# Designing a minibinder for a DUF3617 family protein

The target is a DUF3617 family protein from Acidisphaera rubrifaciens.

Target sequence: MNQRPRAGPIRWPRHGPNSGRGTNVRYRVFAGVALASCLAASVSAHADLLPGTYQLTSTVTIQGMSQPQTQTHDECIKGADAKDPAGHMLRQMSANGQCTVGHHSIDGGHLVADFTCSMQGHQTSGHLDVMFTDKTIDGSIAMEVAAAGQQAQHVTTVIKAMRKGDCS

Starting binder: NDEEIDKLFKEMFDVKIEFKKEVKKKDDDGDDNFKEFQEKIEEVVEKYEEEEDEEDKFVFEIYYIIFIVNLIF

This is the structural model for those sequences.
Amino acid sequence: MNQRPRAGPIRWPRHGPNSGRGTNVRYRVFAGVALASCLAASVSAHADLLPGTYQLTSTVTIQGMSQPQTQTHDECIKGADAKDPAGHMLRQMSANGQCTVGHHSIDGGHLVADFTCSMQGHQTSGHLDVMFTDKTIDGSIAMEVAAAGQQAQHVTTVIKAMRKGDCS
Amino acid sequence: NDEEIDKLFKEMFDVKIEFKKEVKKKDDDGDDNFKEFQEKIEEVVEKYEEEEDEEDKFVFEIYYIIFIVNLIF
Repeated sequence: MNQRPRAGPIRWPRHGPNSGRGTNVRYRVFAGVALASCLAASVSAHADLLPGTYQLTSTVTIQGMSQPQTQTHDECIKGADAKDPAGHMLRQMSANGQCTVGHHSIDGGHLVADFTCSMQGHQTSGHLDVMFTDKTIDGSIAMEVAAAGQQAQHVTTVIKAMRKGDCS
Repeated sequence: NDEEIDKLFKEMFDVKIEFKKEVKKKDDDGDDNFKEFQEKIEEVVEKYEEEEDEEDKFVFEIYYIIFIVNLIF
């Protein structure tokens, strides 16, 4: 019983007025007028992955353990999942009901977010930092994971993905 | 120990791959599917915990949490 506290994650009570700026595509029509300055921003404002098969590699390092664990697999990322992957990632994190996204920002293909989770009697607080291009994902997640009343363990996960081609 | 962790991750990723196939077919609400997915992952973790000493059970619980959080990718 004591290993699995019922208390949910502490929610951030609110976000600033900037939480509504999920898009960096400036349909305030300003970008269209500034044709010369659009050149550099158009690539950085592109936050979509090309749909396709990606090779995902995750490397997990747990404080106090001698070897990192690396896993590699292929995943087909299709249309809806490839569109706005940063937004999809944040929605998927919140959808399980056990995690809460705190402060976050999405700027072009760069997602940064804090989160807390309460799962399996453990409290987790974490920070993720993920870069998207049209063909790659490069990210890291740093977490502190603790059972109630116990010392937290620091866990780092490094994620890399590279598009291999079309889905079969 | 490292060998068992590799097996755990492989089984959990196999469950994730099957889960994503099922979700795409159903075009669904997500809530019930996630509970089913989570139950399957817990079953895999419990299998490894039952075969190990109490000290090693804690490690498998940590890897379970890491995997669940990694679902955001």

Every structure and binding effect here is inferred by computation rather than observed.

## The binder's third helix and tail

Up, down or flat: how do D6M, Y64S and F73I together affect predicted binding? The binder's Asp6 grazes the target's Gln69 and Gln71, Tyr64 hydrogen-bonds to the target's Gln120, and Phe73 fills a pocket of target residues Met89, Val130, Ile141 and Ile159.

Flat, so the starting design remains the parent sequence. The pose shifts, Met6 and Ser64 make only glancing contact, and Ile73 keeps the target's Ile141 and Ile159. New contacts elsewhere may offset the losses.

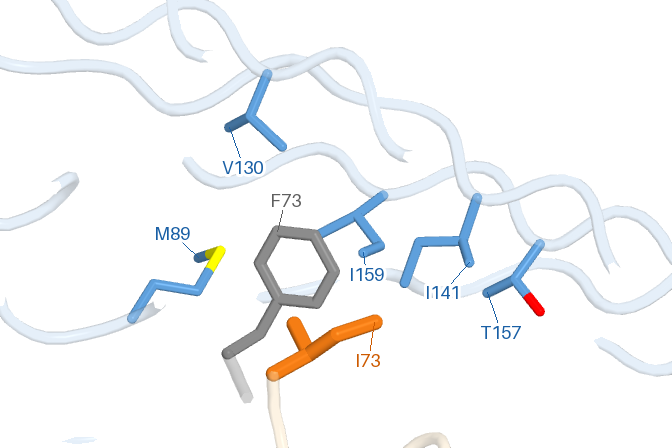
F73I near the target's Met89, Ile141 and Ile159, with the old side chain gray, the new one orange and target residues blue. In every panel, a dashed line is a polar contact in that particular model; the text follows the consensus of the predictions, so the two can differ.

Should we expect Q38E, I72M and F73L to leave binding intact? The binder's Gln38 hydrogen-bonds to the target's Gln98, Ile72 rests against the target's Met89 and Met93, and Phe73 occupies its pocket.

No, the prediction worsens. The variant cannot be placed reliably on the target, and no single change can be blamed.

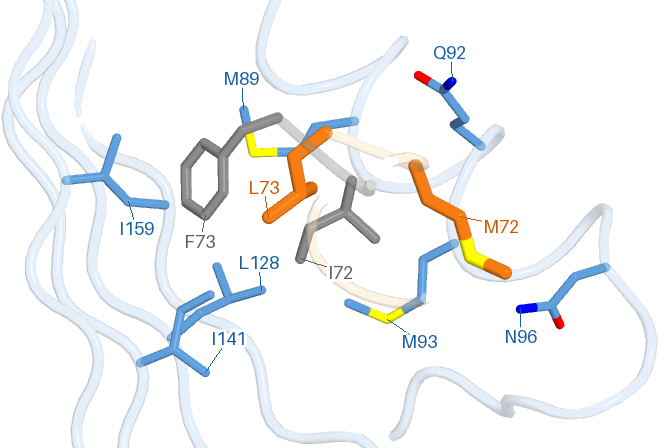
F73L and I72M, laid onto the parent's pose, near the target's Met89, Met93 and Ile141.

Can you say whether the binder attaches better after I66T? Its Ile66 lies against the target's Val60, Ile62, Met143 and Val155.

Yes, it is predicted to attach better, and this becomes the parent sequence. Thr66 keeps all of these but Ile62, and the pose shifts so that the binder's Ile65 reaches the target's Met119 and its Val69 the target's Ile141. Threonine is branched like isoleucine but smaller, which may let the helix settle more closely.

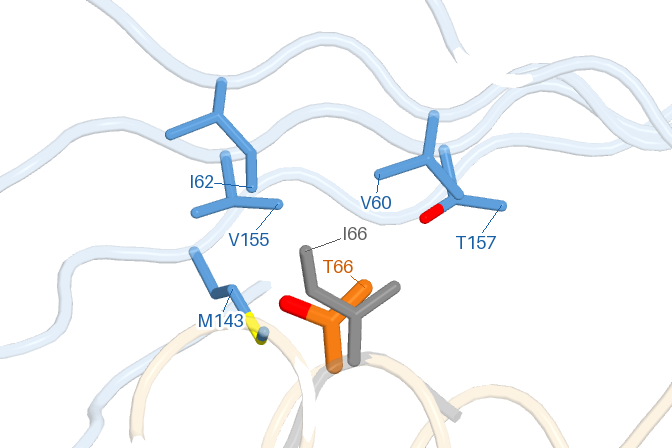
I66T among the target's Val60, Ile62, Met143 and Val155.

## Along the target's strands

Which way does I17M move predicted binding? The binder's Ile17, in the first helix, leans on the target's His73.

Sharply down, with no trustworthy placement for the complex. A long, flexible methionine may suit this spot less well than a compact, branched side chain.

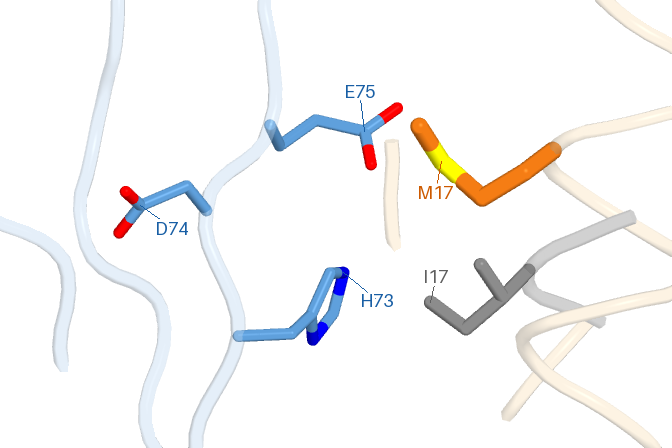
I17M near the target's His73 and Glu75.

Will binding stay intact with I17V, E61W and T66W? The binder's Ile17, Glu61 and Thr66 touch, respectively, the target's His73, His122 and the patch around Val60.

No, it is predicted to be far worse, and the binding arrangement becomes uncertain. Crowding by tryptophan at 66, where shrinking helped, is plausible, but this round does not isolate it.

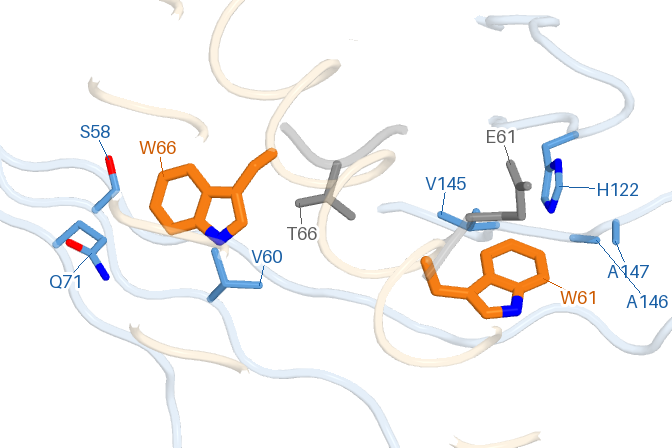
T66W and E61W near the target's Val60, His122 and Val145.

Does N70K make the binder attach better? Its Asn70 sits against the target's Thr157 and hydrogen-bonds to it.

No, it is expected to attach far less well, and no dependable complex emerges. Lysine probably brings a long, charged side chain into largely nonpolar surroundings, where burying a charge is costly.

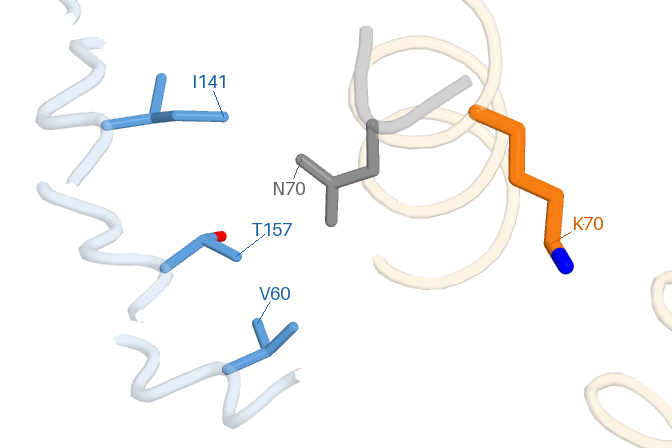
N70K near the target's Val60, Ile141 and Thr157.

Is predicted binding up, down or flat with F73L alone? The binder's Phe73 still contacts the target's Met89, Val130, Ile141 and Ile159.

Down, so the I66T design stays the parent sequence. Leu73 keeps Met89 and Ile159 and gains the target's Leu56, but the binder's residues 69, 72 and 73 all lose the target's Ile141. In this design, the smaller side chain seems to loosen the surrounding packing.

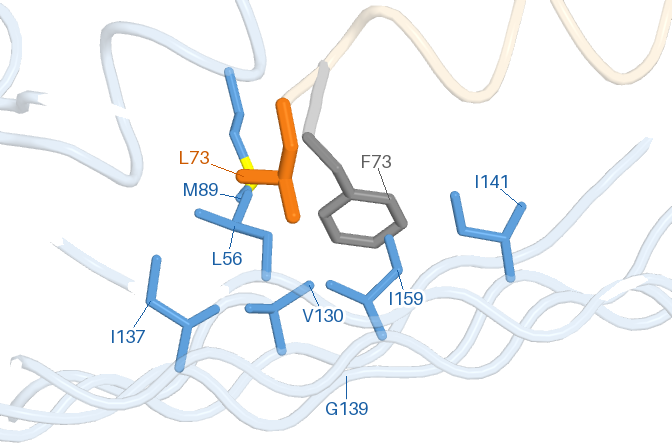
F73L among the target's Leu56, Met89, Ile141 and Ile159.

## Around the target's Ile62

Should we expect I17V, D31K and Y63I to alter binding? The binder's Ile17 touches the target's His73, Asp31 lies in a loop without a steady partner, and Tyr63 covers the target's Ile62 and Met65.

Yes, the prediction is far better, and all three changes enter the parent sequence. Val17 keeps the target's His73, Ile63 keeps the target's Ile62, and Lys31 remains free. The binder's Phe9 now reaches the target's Ile62, and its Lys24 forms a salt bridge with the target's Glu75. Smaller side chains may let the first helix seat better, though the credit belongs to the set.

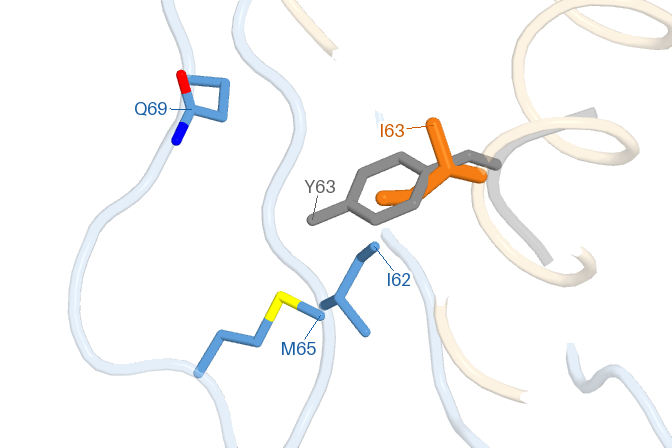
Y63I beside the target's Ile62, Met65 and Gln69.

Does the binder attach better after I62V? Its own Ile62 meets the target's Ile62, Val145 and Gln153.

No, it is predicted to attach about as before, and the parent sequence stays. Val62 gives up the target's Ile62 but keeps the others, so a slightly smaller hydrophobic side chain apparently suffices.

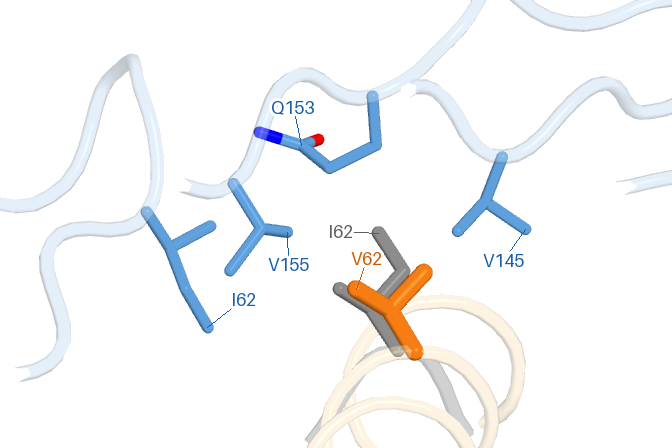
I62V beside the target's Ile62, Val145 and Gln153.

Where does F13Q send predicted binding: up, down or nowhere? The binder's Phe13 lies across the target's Gln69 and Gln71.

Down. Gln13 keeps Gln71 and hydrogen-bonds to the target's His73, but the binder's Phe9 loses the target's Ile62, and its Ile72 loses the target's Leu128 and Ile141. The new bond seemingly cannot replace the ring's broad surface.

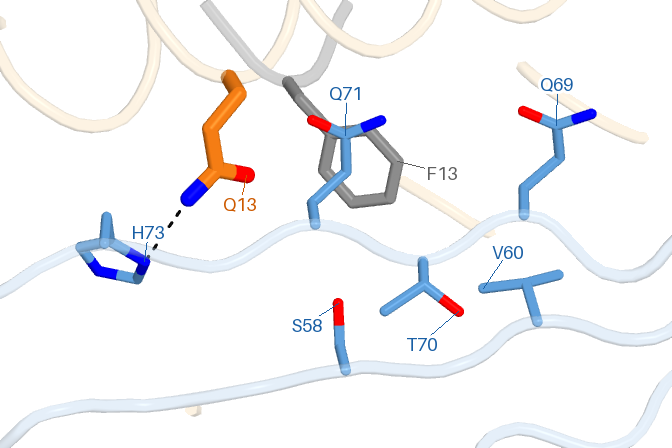
F13Q near the target's Gln69, Gln71 and His73.

## The pocket and the flanking contacts

Should F58Q, E61D and F73T leave binding intact? The binder's Phe58 touches the target's His122, Ala147, Gln150 and Gln153, and Glu61 hydrogen-bonds to that histidine. Phe73's pocket now includes the target's Leu128.

No, it is predicted to be far worse. Gln58 has only a hydrogen bond to the target's Gln150, Asp61 touches His122 without bonding, and Thr73 retains just the target's Met89 and Ile141. Lost hydrophobic burial is a likely cause, but the changes cannot be separated.

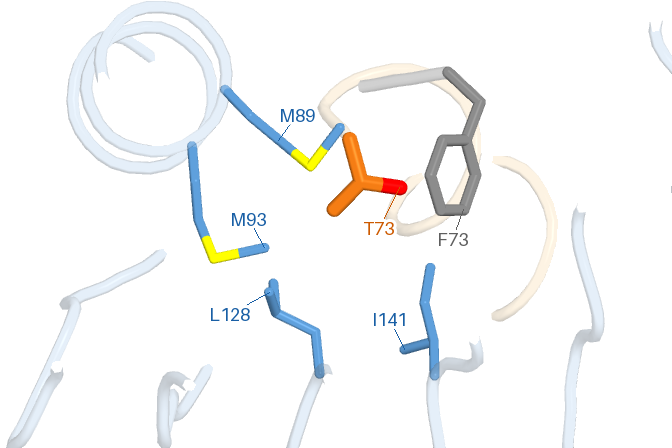
F73T, with the old binder laid onto the new pose, near the target's Met89, Leu128 and Ile141.

Does F73L help the current parent sequence attach? The binder's Phe73 contacts the target's Met89, Leu128, Val130, Ile141 and Ile159.

No, predicted binding is about as before, and phenylalanine stays. Leu73 loses Leu128 and Val130 but this time holds on to Ile141. That may explain why a change that hurt earlier is tolerated here.

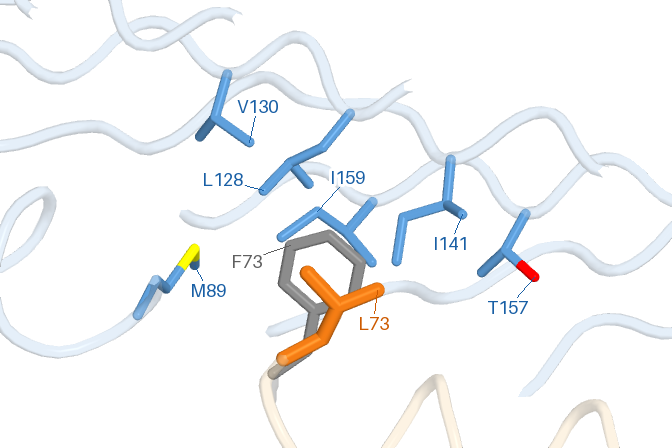
F73L among the target's Met89, Leu128, Ile141 and Ile159.

Up, down or flat: what is predicted for I62H? The binder's Ile62 rests against the target's Ile62, Val145 and Gln153.

Down, and by a lot. His62 hydrogen-bonds to Gln153 but leaves the target's Ile62, and the first helix loses contacts with the target's Val60, Gln69 and His73. Valine also left that isoleucine, harmlessly, so histidine's polarity or shape is the likelier problem.

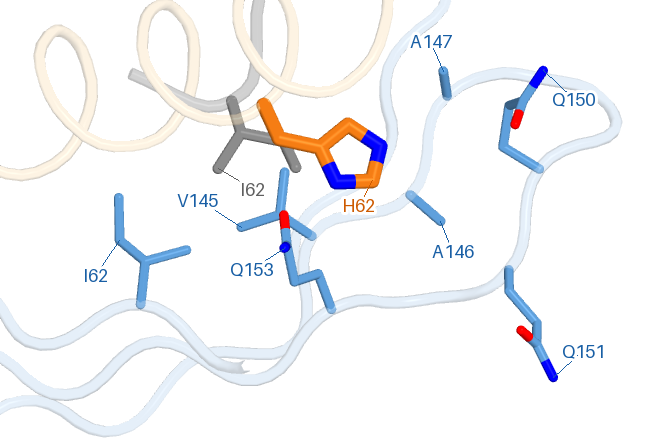
I62H near the target's Ile62, Val145 and Gln153.

Would you expect V17M to leave binding as it is? The binder's Val17 touches the target's His73.

No, the prediction is worse. Met17 still reaches His73, but the binder's Lys24 loses its salt bridge to the target's Glu75. Methionine has now hurt in two backgrounds, perhaps because its length displaces the first helix.

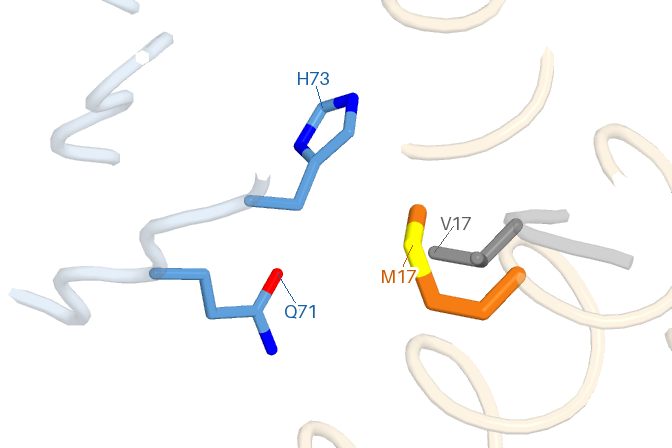
V17M beside the target's Gln71 and His73.

Does the binder attach better with D14K, N70L and L71F? Its Asp14 has no steady partner, Asn70 hydrogen-bonds to the target's Thr157, and Leu71 brushes the target's Gln92.

No, it is predicted to attach about as before, and the parent sequence is kept. Lys14 stays free, Phe71 only skims Gln92, and Leu70 trades the hydrogen bond for packing against the target's Thr157 and Ile159. The bond looks dispensable in this combination, which suggests lysine's trouble at 70 was its charge or length.

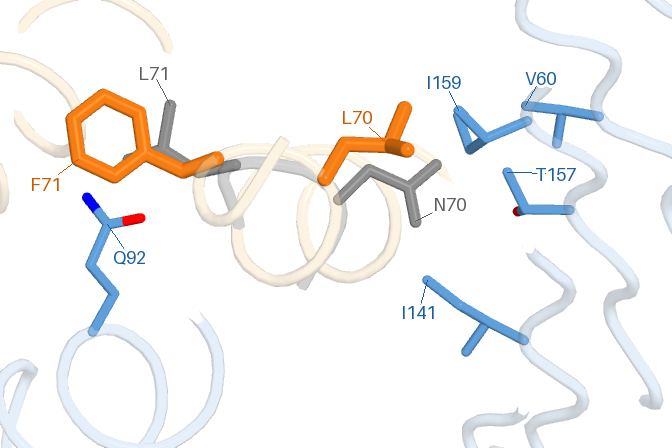
N70L and L71F near the target's Gln92, Thr157 and Ile159.

## What this target wants

The best design carries I17V, D31K, Y63I and I66T, and is predicted to bind far better than the starting binder.

Its sequence: NDEEIDKLFKEMFDVKVEFKKEVKKKDDDGKDNFKEFQEKIEEVVEKYEEEEDEEDKFVFEIIYITFIVNLIF

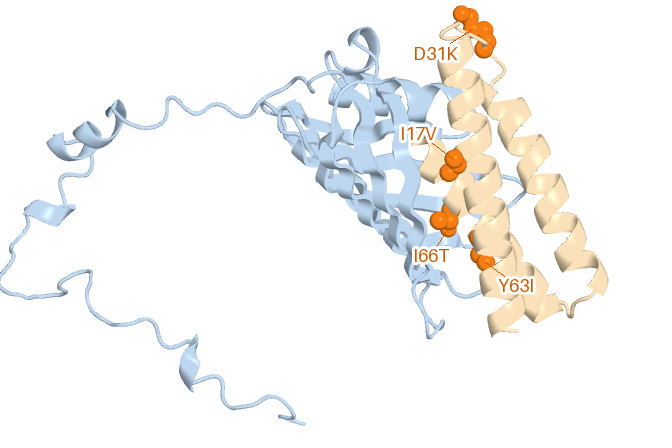
The final complex, with the target pale blue, the binder pale orange and side chains that differ from the start as orange spheres.

The predictions favor a mostly hydrophobic third helix, with binder positions 58, 62, 65, 66, 69 and 72 carrying much of the contact. They favor isoleucine or valine at 62, a small threonine at 66, and phenylalanine at 73 in the pocket around the target's Ile141, where leucine is tolerated only in some backgrounds. Position 70 suits asparagine, or possibly leucine. In the first helix, they favor phenylalanine at 13 and a compact, branched residue at 17, while the best design also has Phe9 against the target's Ile62 and Lys24 paired with the target's Glu75. Val17, Lys31 and Ile63 are supported only as a set.

The predictions argue against methionine at 17, lysine at 70, and trading hydrophobic packing at 13 or 62 for a hydrogen bond.